Engineer: The target is a DUF4232 domain-containing protein from Micrococcaceae: MQDQLGGGAAGSVYRTLRLTNTSEQTCTVEGYPGVSFVDAAGAQIGAPAAREDSAVVPLSVDPGSSVSAVLQQTNAQNYGEQCDLAPAAGLRVYPPGATDSIVLPQELPACSADSIVLMHVGPLQPAY

The starting binder is this nanobody, numbered sequentially along its chain: EVQLVESGGGLVQAGGSLRLSCVASGIIDDNTLMAWYRQPPGNERDWVATILRTNTYYADSVKGRFTVSRDNAKNTLYLQMNSLEPEDTATYYCWDLTNDIWGQGTLVTVSS

Folding the sequences together gives this model.
């Protein structure tokens, strides 16, 4: 019996984080993006995304081209009171090796408790 | 590159009002998280308010007194400050939280 497409009961959704080279120069990236929830003040909420154990390759990204990583997000409300729910205003994403970040707006509850890992992120791959 | 320029600061007596503006050199849209921070003299920057689309968020110390708003047609973020107290004295900064871009700041001094 296959799992139904709409019948997943895991409380997880999968999203694609697309990083586009908006500069005029080719860049090289390798590894995992850093991903964490942030509140309205831009402060991190809870634990950052854990890295999925997958192959990592260096990628060359021409201007206007993109790379992507898969992000698995679980529903914070599935964890009850130990979650210590806090509203997130967005996801802070660091490209690998970067000190600059971007915050993608995403208004969802997150867990303040550091013991709960709500997200898992895969390594950067070519954008298909 | 987008630049943010704050204006509207000045000297005001306690109980007074000021309206700060932050003009962006590029386009800010509904998907950009915009915020106000302030740095009191000799202290670290404190969060004041954030706006995403029509949703607004405030630090407890300013709730009910300050209102953040935006005018996307003018690429401008506003902070209306009412019932000002001497503790509100600070340099106020506009922050594009999405892109991590800060303005230069505008000084607000509230006299007792």
């Amino acid at each position: 019996m296959q799992d139904q497409l709409g019948g997943g009961a895991a409380g997880s959704v999968y999203r694609t984080l697309r990083l586009t080279n908006t500069s005029e120069q080719t860049c090289t990236v390798e590894g995992y993006p850093g991903v964490s929830f942030v509140d309205a003040a831009g402060a991190q909420i809870g634990a950052p995304a854990a890295r999925e154990d997958s192959a990592v390759v260096p990628l060359s990204v021409d201007p206007g081209s993109s790379v992507s990583a898969v992000l698995q997000q679980t529903n914070a409300q599935n964890y009850g009171e130990q979650c210590d729910l806090a509203p997130a205003a967005g996801l802070r994403v660091y490209p690998p090796g970067a000190t600059d970040s971007i915050v993608l707006p995403q208004e969802l509850p997150a867990c303040s408790a550091d013991s709960i890992v709500l997200m898992h992120v895969g390594p950067l791959q070519p954008a298909y | 590159e987008v630049q943010l320029v704050e204006s509207g600061g000045g000297l005001v007596q306690a109980g007074g009002s000021l309206r700060l503006s932050c003009v962006a050199s590029g386009i800010i849209d509904d998907n950009t998280l915009m915020a106000w921070y302030r740095q009191p003299p000799g202290n670290e920057r404190d969060w004041v308010a954030t706006i995403l689309r029509t949703n607004t968020y405030y630090a407890d110390s300013v709730k009910g007194r300050f209102t953040v708003s935006r005018d996307n047609a003018k690429n401008t973020l506003y902070l209306q400050m009412n019932s000002l107290e001497p503790e509100d004295t600070a340099t106020y900064y506009c922050w594009d939280l999405t892109n991590d871009i800060w303005g230069q700041g505008t000084l607000v001094t509230v006299s007792s």

How does it sit?

Analyst: All structures and outcomes here are computed, and none is measured. The binder's framework residues Tyr37 and Trp47, with Thr50 and Tyr57 of CDR2, meet a target loop at Ala40 and Ala41. Its Leu33 and Leu52 rest on target Pro105, while Arg53 forms a salt bridge to target Glu107, which also takes hydrogen bonds from Asn55 and Tyr57. In CDR3, Leu97 lies against target Gly42 and Val103, and Thr98 pairs backbones with that valine.

Engineer: With that as the parent, what does N31M/T50M do?

Analyst: Predicted binding is much weaker, so the parent stays. Binder Asn31 only grazes target Pro105, but Thr50 hydrogen-bonds to the backbone of target Ala40. Methionine has no hydroxyl for that bond and needs more room. Either might matter, though the mutant has no reliable pose to inspect.

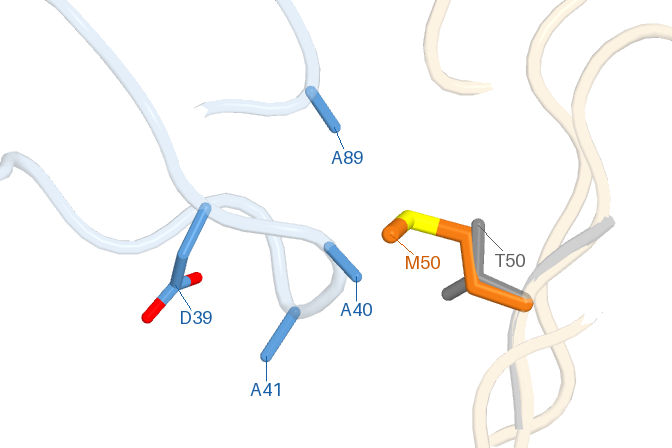
T50M is laid onto the parent's pose near target Ala40 and Ala41, with the old side chain gray, the new one orange and target residues blue. Only one of the repeated predictions is pictured each time, with dashes for its possible hydrogen bonds; some don't hold up in repeat predictions, and the text doesn't count them.

Engineer: How about L52F/T98S?

Analyst: The calculation strongly disfavors it, and finds no convincing placement. In the parent, Leu52 fits against target Pro105 and Glu107, where a rigid ring may be awkward. Serine keeps the hydroxyl of Thr98 and loses only a methyl, but the two effects are not separated here.

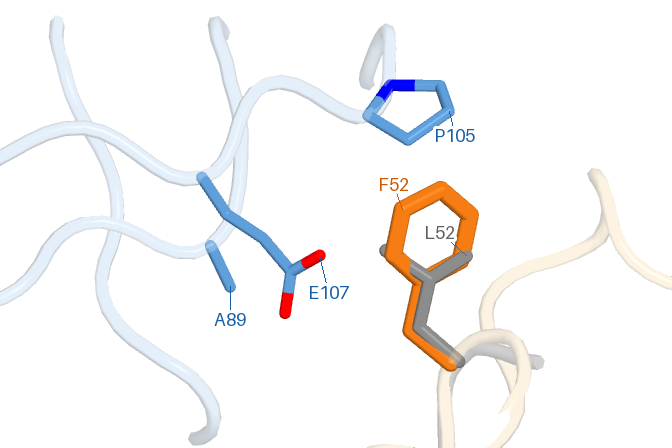
L52F is laid onto the parent's pose beside target Ala89, Pro105 and Glu107.

Engineer: And L33F/T98S?

Analyst: This ranks better and becomes the parent. The pose shifts: where Leu33 touches target Ala89 and Pro105, Phe33 covers Ala40, Ala41, Gly42 and Val103. Ser98 makes its backbone pairing with target Ser101 instead of Val103. Binder Leu52 trades Glu107 for Val103, Arg53 reaches Pro105, and Tyr57 gains Ala89. A broad ring plausibly suits the small residues of that target loop, though both mutations share the credit.

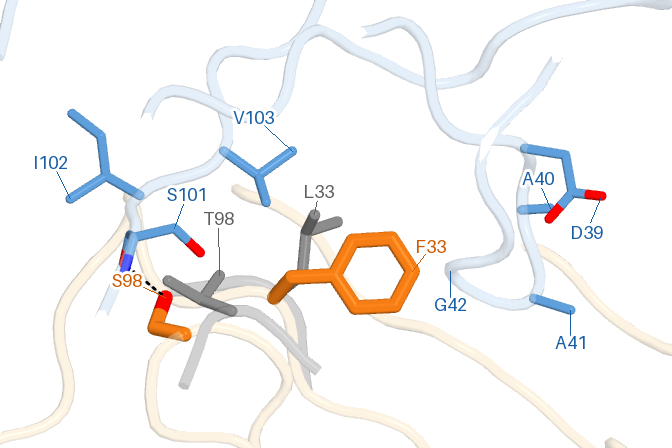
L33F/T98S is shown near target Ala40 to Gly42 and Ser101 to Val103, with the old binder laid onto the new pose.

Engineer: What happens with S98N/N99R?

Analyst: It is predicted to strengthen binding, and both mutations carry forward. Asn98 preserves the backbone pairing with target Ser101, and its main chain now also bonds to the serine's side chain. Arg99, like the asparagine before it, only brushes target Asp100. Opposite charges could help, but these contacts do not clearly explain the gain.

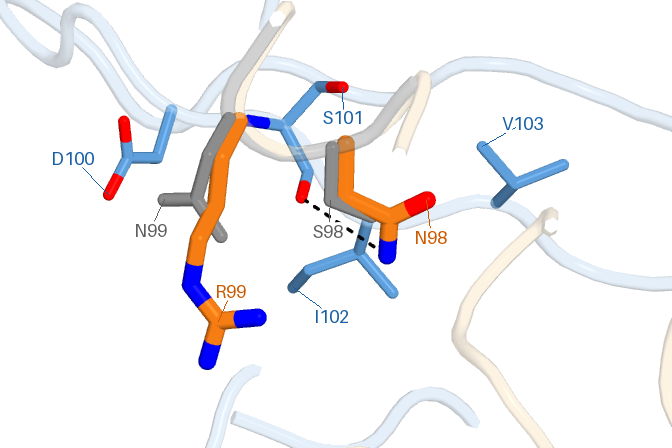
S98N/N99R is shown beside target Asp100 and Ser101.

Engineer: What about F33Y/R53M?

Analyst: Predicted binding is weaker, and neither is kept. Tyr33 adds hydrogen bonds to the target backbone from Asp39 to Gly42, retaining contact with Gly42 and Val103 but no longer packing against Ala41. Met53 leans on target Pro105 as arginine does. Burying a hydroxyl means stripping away its water, which may cost more than the new bonds repay.

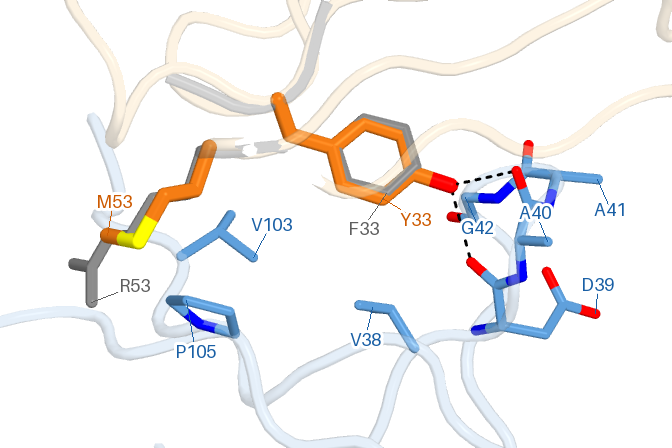
F33Y/R53M is shown with the target's Val38 to Gly42 stretch, Val103 and Pro105.

Engineer: How does Y57L/N98R fare?

Analyst: It ranks far worse, with no dependable pose. The parent's Tyr57 spans target Ala40, Ala89 and Glu107 and hydrogen-bonds to the glutamate, which leucine cannot do. Arginine also puts a long, charged side chain where CDR3 pairs with target Ser101. Either could be responsible.

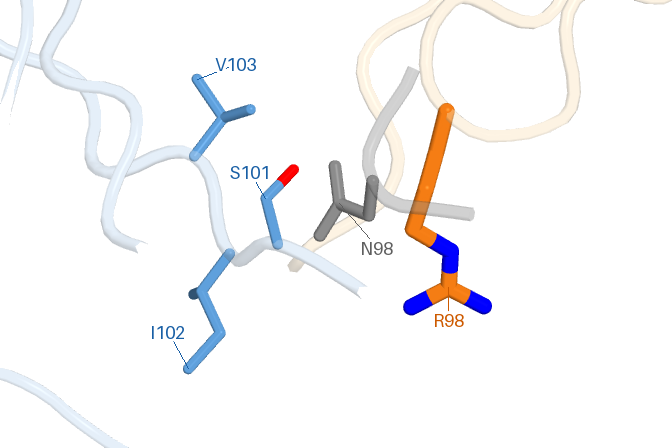
N98R is shown near target Ser101, Ile102 and Val103.

Engineer: What comes of L52Y/Y57R/W95V?

Analyst: The trio is predicted to diminish binding sharply, leaving the pose uncertain. It enlarges binder Leu52 against target Val103 and Pro105, removes the Tyr57 ring, and shrinks Trp95, which rests on target Gly42. Arginine might pair with target Glu107, but would be a poor substitute for a flat ring against the alanines.

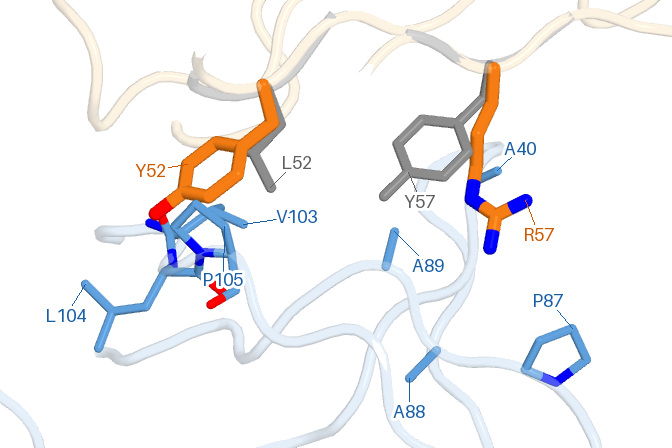
Y57R and L52Y are laid onto the parent's pose near target Ala40, Ala89, Val103 and Pro105.

Engineer: And L52G/L97D/D100N?

Analyst: Predicted binding is far weaker, without a trustworthy pose. Glycine removes the side chain that covers target Val103 and Pro105. Binder Leu97 lies against target Arg92 and Val103, so aspartate brings a charge to a partly greasy spot, even with an arginine nearby. The binder's own Asp100 scarcely reaches Arg92. Lost nonpolar packing is a reasonable guess.

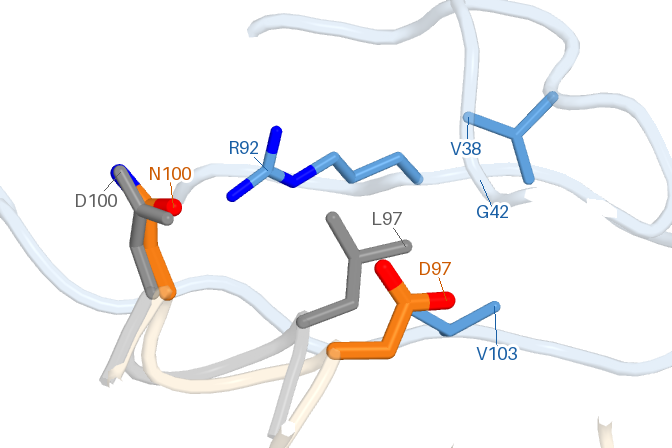
L97D and D100N are laid onto the parent's pose near target Arg92 and Val103.

Engineer: What does T32I/R53M/L97I give?

Analyst: It is favored by the calculation, and all three enter the parent. Ile32 lightly touches target Val103, where threonine has no lasting contact, and Met53 stays on Pro105. Ile97 sits on target Gly42, giving up leucine's contacts with Arg92 and Val103. Nearby, binder Asn31 gains packing on target Ile102 and a hydrogen bond to the Val103 backbone, while Phe33 trades Ala41 and Gly42 for Val38. The benefit may come from this resettling of CDR1, but no one mutation can claim it.

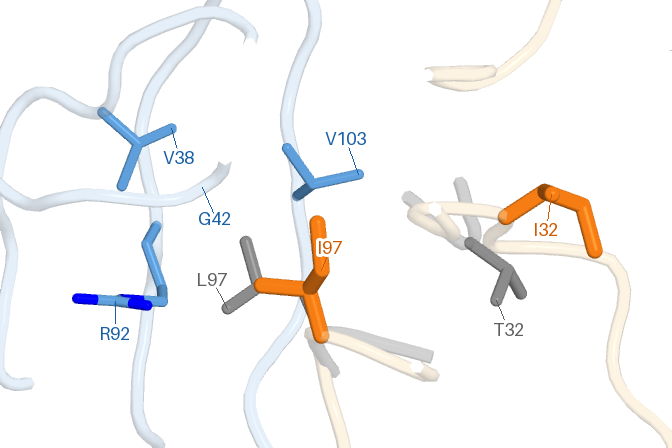
L97I and T32I are shown with target Val38, Gly42, Arg92 and Val103.

Engineer: How about F33L/L52Y?

Analyst: That ranks much worse and cannot be placed with confidence. Leucine offers less surface than Phe33 to target Val38 and Val103. Tyrosine brings bulk and a hydroxyl to the nonpolar patch of target Ala89, Val103 and Pro105 that Leu52 covers. Both could spoil the fit.

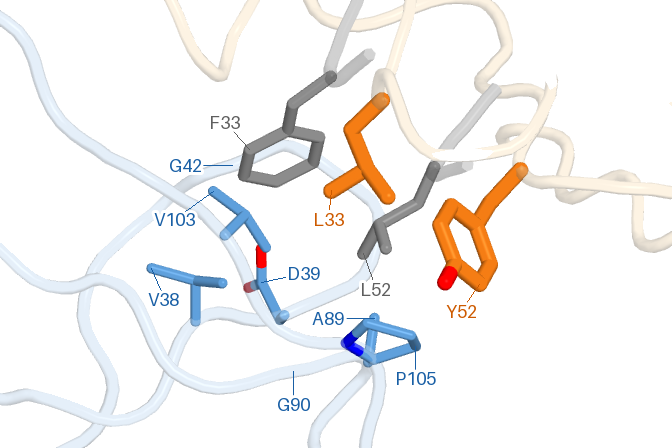
L52Y/F33L is shown near target Val38, Ala89, Val103 and Pro105.

Engineer: What about N31V/F33Y?

Analyst: The calculation heavily disfavors it. Val31 touches target Val103 but loses asparagine's bond to that backbone and its contact with Ile102. Tyr33 keeps both target valines and bonds to the backbone of Asp39 and Gly42. Meanwhile, binder Asn98 loses some bonding to target Ser101, and Arg99 leaves target Asp100. Again, tyrosine's added hydrogen bonds fail to yield a predicted gain.

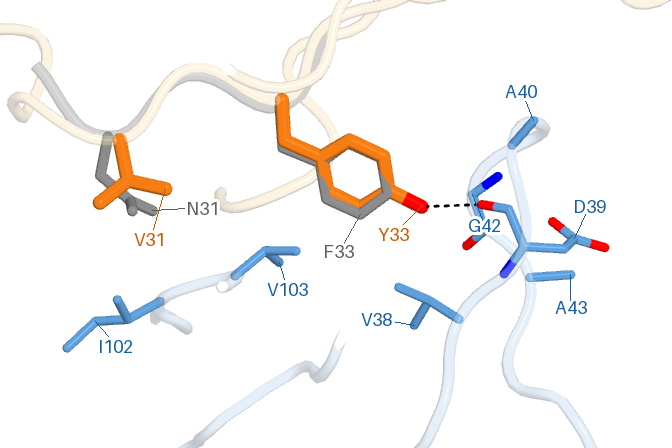
F33Y/N31V is shown with target Val38, Asp39, Gly42, Ile102 and Val103.

Engineer: And L52F/Y57L?

Analyst: Predicted binding is a great deal weaker, and no firm pose emerges. The ring effectively moves from binder position 57 to 52, removing the hydroxyl that bonds to target Glu107 and perhaps crowding Ala89 and Pro105. Having similar nonpolar bulk overall does not seem to be enough.

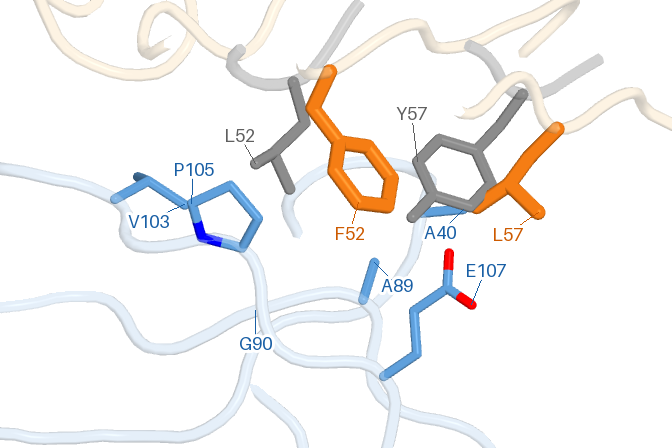
L52F/Y57L is shown beside target Ala40, Ala89, Pro105 and Glu107.

Engineer: What happens with N31F/N98D?

Analyst: It is predicted to weaken binding greatly. Phe31 makes no sustained contact, so asparagine's hold on target Ile102 and Val103 is gone. Asp98 retains backbone pairing and packing with target Ser101 but loses the other hydrogen bonds, and binder Arg99 comes off target Asp100. Aspartate has asparagine's shape without its donor group, and its charge may be unwelcome near that acidic target residue.

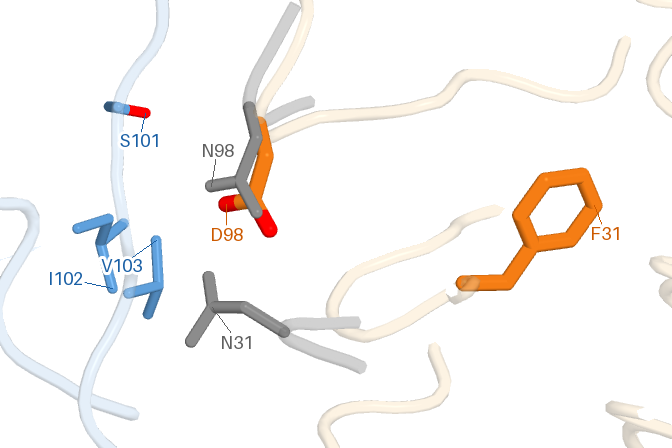
N98D/N31F is shown near target Ser101, Ile102 and Val103.

Engineer: How does L52M/I97N do?

Analyst: It ranks far worse. Met52 meets the same target residues as leucine, and Asn97 replaces packing on target Gly42 with hydrogen bonds to its backbone and to Arg92. However, binder Asn31 loses target Ile102 and Val103, and Phe33 slides from Val38 back to Ala41 and Gly42. Undoing that CDR1 arrangement may outweigh the new bonds.

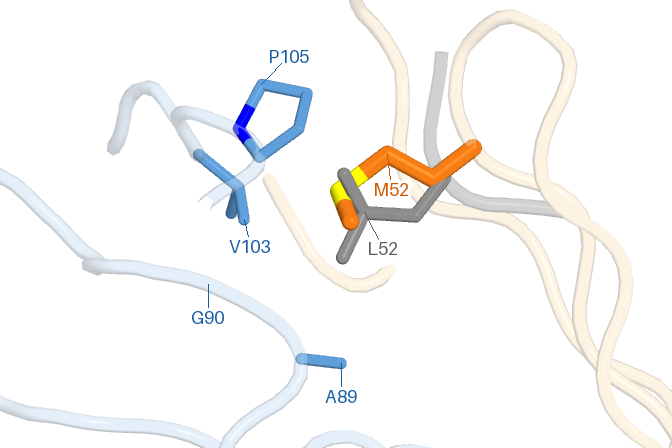
L52M is shown against target Ala89, Val103 and Pro105.

Engineer: What about T50V/L52H?

Analyst: It is strongly disfavored by the calculation, and the binder adopts a different pose. Val50 leaves target Ala40 for Tyr14, while His52 abandons the nonpolar patch for target Glu52, Pro123 and Gln125. Valine lacks threonine's hydroxyl and histidine is more polar than leucine, so the original site probably loses two good matches at once.

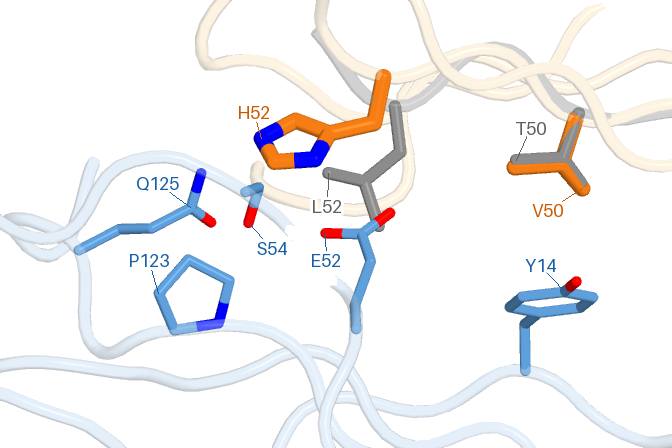
L52H/T50V is shown with target Tyr14, Glu52, Pro123 and Gln125, with the old binder laid onto the new pose.

Engineer: And N31Y/N98Y?

Analyst: Predicted binding is much weaker, with no credible placement. The two binder asparagines hydrogen-bond along the target strand from Ser101 to Val103. Large rings may hinder the close approach those bonds require.

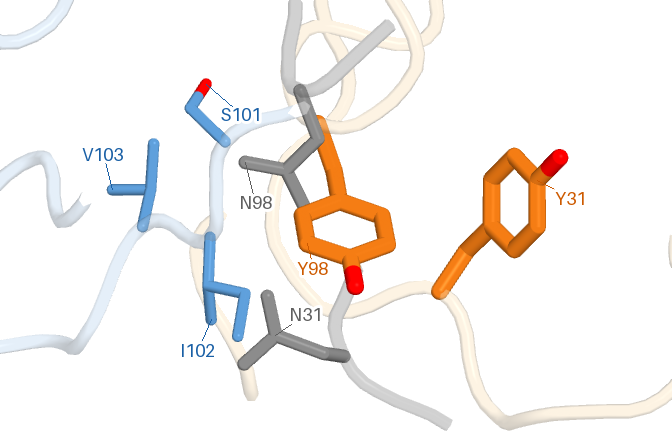
N98Y/N31Y is shown beside target Ser101, Ile102 and Val103.

Engineer: What does L52I/I97R do?

Analyst: It is predicted to diminish binding. Ile52 keeps target Pro105 but loses Ala89 and Val103, suggesting that where the side chain branches matters. Arg97 packs against target Gly42 and bonds to its backbone, but puts positive charge beside target Arg92. Binder Thr50 also loses its packing on target Ala40, and Arg99 leaves target Asp100.

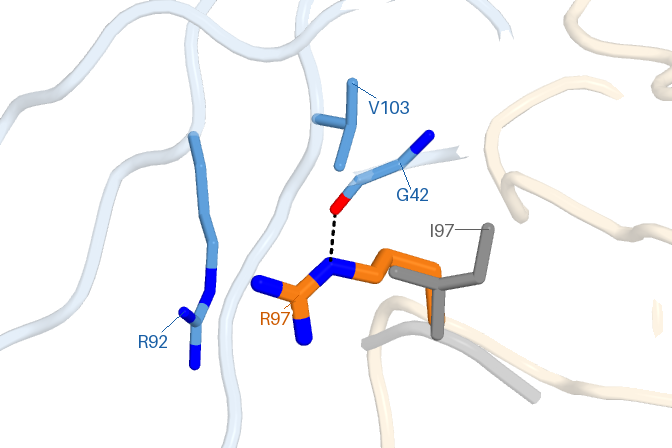
I97R is shown with target Gly42, Arg92 and Val103.

Engineer: How about F33M/R99N?

Analyst: It ranks worse, so the parent stands. Met33 keeps target Val103 but exchanges Val38 for Ala40, and Asn99 only skims the target Asp100 that arginine rests on. Binder Asn31 loses its strand contacts and Leu52 loses target Ala89. The rigid phenyl ring may help hold its neighbors in place.

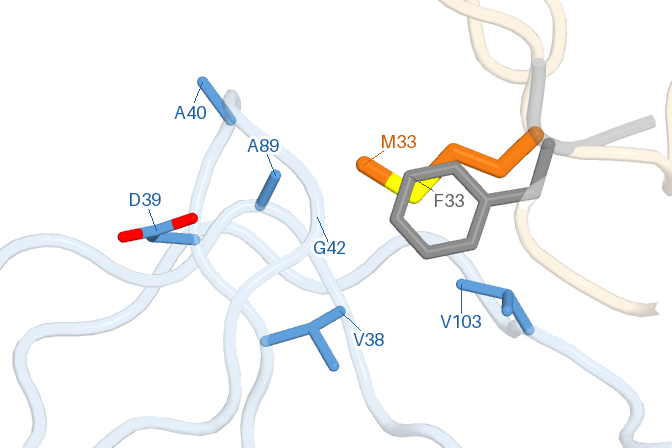
F33M is shown near target Val38, Ala40 and Val103.

Engineer: Which design comes out best overall?

Analyst: The one carrying T32I/L33F/R53M/L97I/T98N/N99R, which ranks far better than the start and has a confidently predicted interface: EVQLVESGGGLVQAGGSLRLSCVASGIIDDNIFMAWYRQPPGNERDWVATILMTNTYYADSVKGRFTVSRDNAKNTLYLQMNSLEPEDTATYYCWDINRDIWGQGTLVTVSS

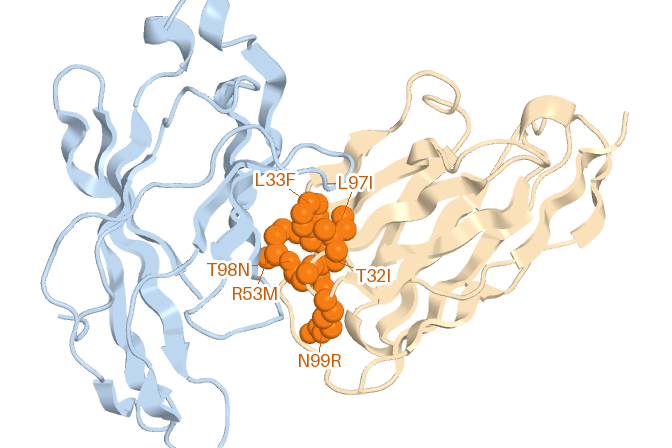
The final complex shows the target in pale blue and the binder in pale orange, with side chains that differ from the start as orange spheres.

Engineer: What does this target want from a binder?

Analyst: The predictions favor a closely fitted nonpolar center with hydrogen bonds around it, although mutations always come in groups, so individual preferences are inferences. At the center, binder Phe33 covers target Val38 and Val103, Leu52 covers Ala89, Val103 and Pro105, and Met53 adds to the packing on Pro105. Binder Trp95 and Ile97 rest on target Gly42.

Around that, compact amides at binder positions 31 and 98 bond to the target's Ser101 to Val103 strand, with Arg99 against target Asp100. Binder Tyr37, Trp47 and the small hydroxyl side chain of Thr50 hold target Ala40 and Ala41, while Tyr57 offers a ring to Ala40 and Ala89 and a hydrogen bond to Glu107.

The calculations argue against replacing binder Leu52 or Tyr57, losing the hydroxyl at 50, adding one to the ring at 33, putting bulky side chains at 31 or 98, and placing polar or charged ones at 97. New hydrogen bonds do not appear to compensate for disturbing that fit.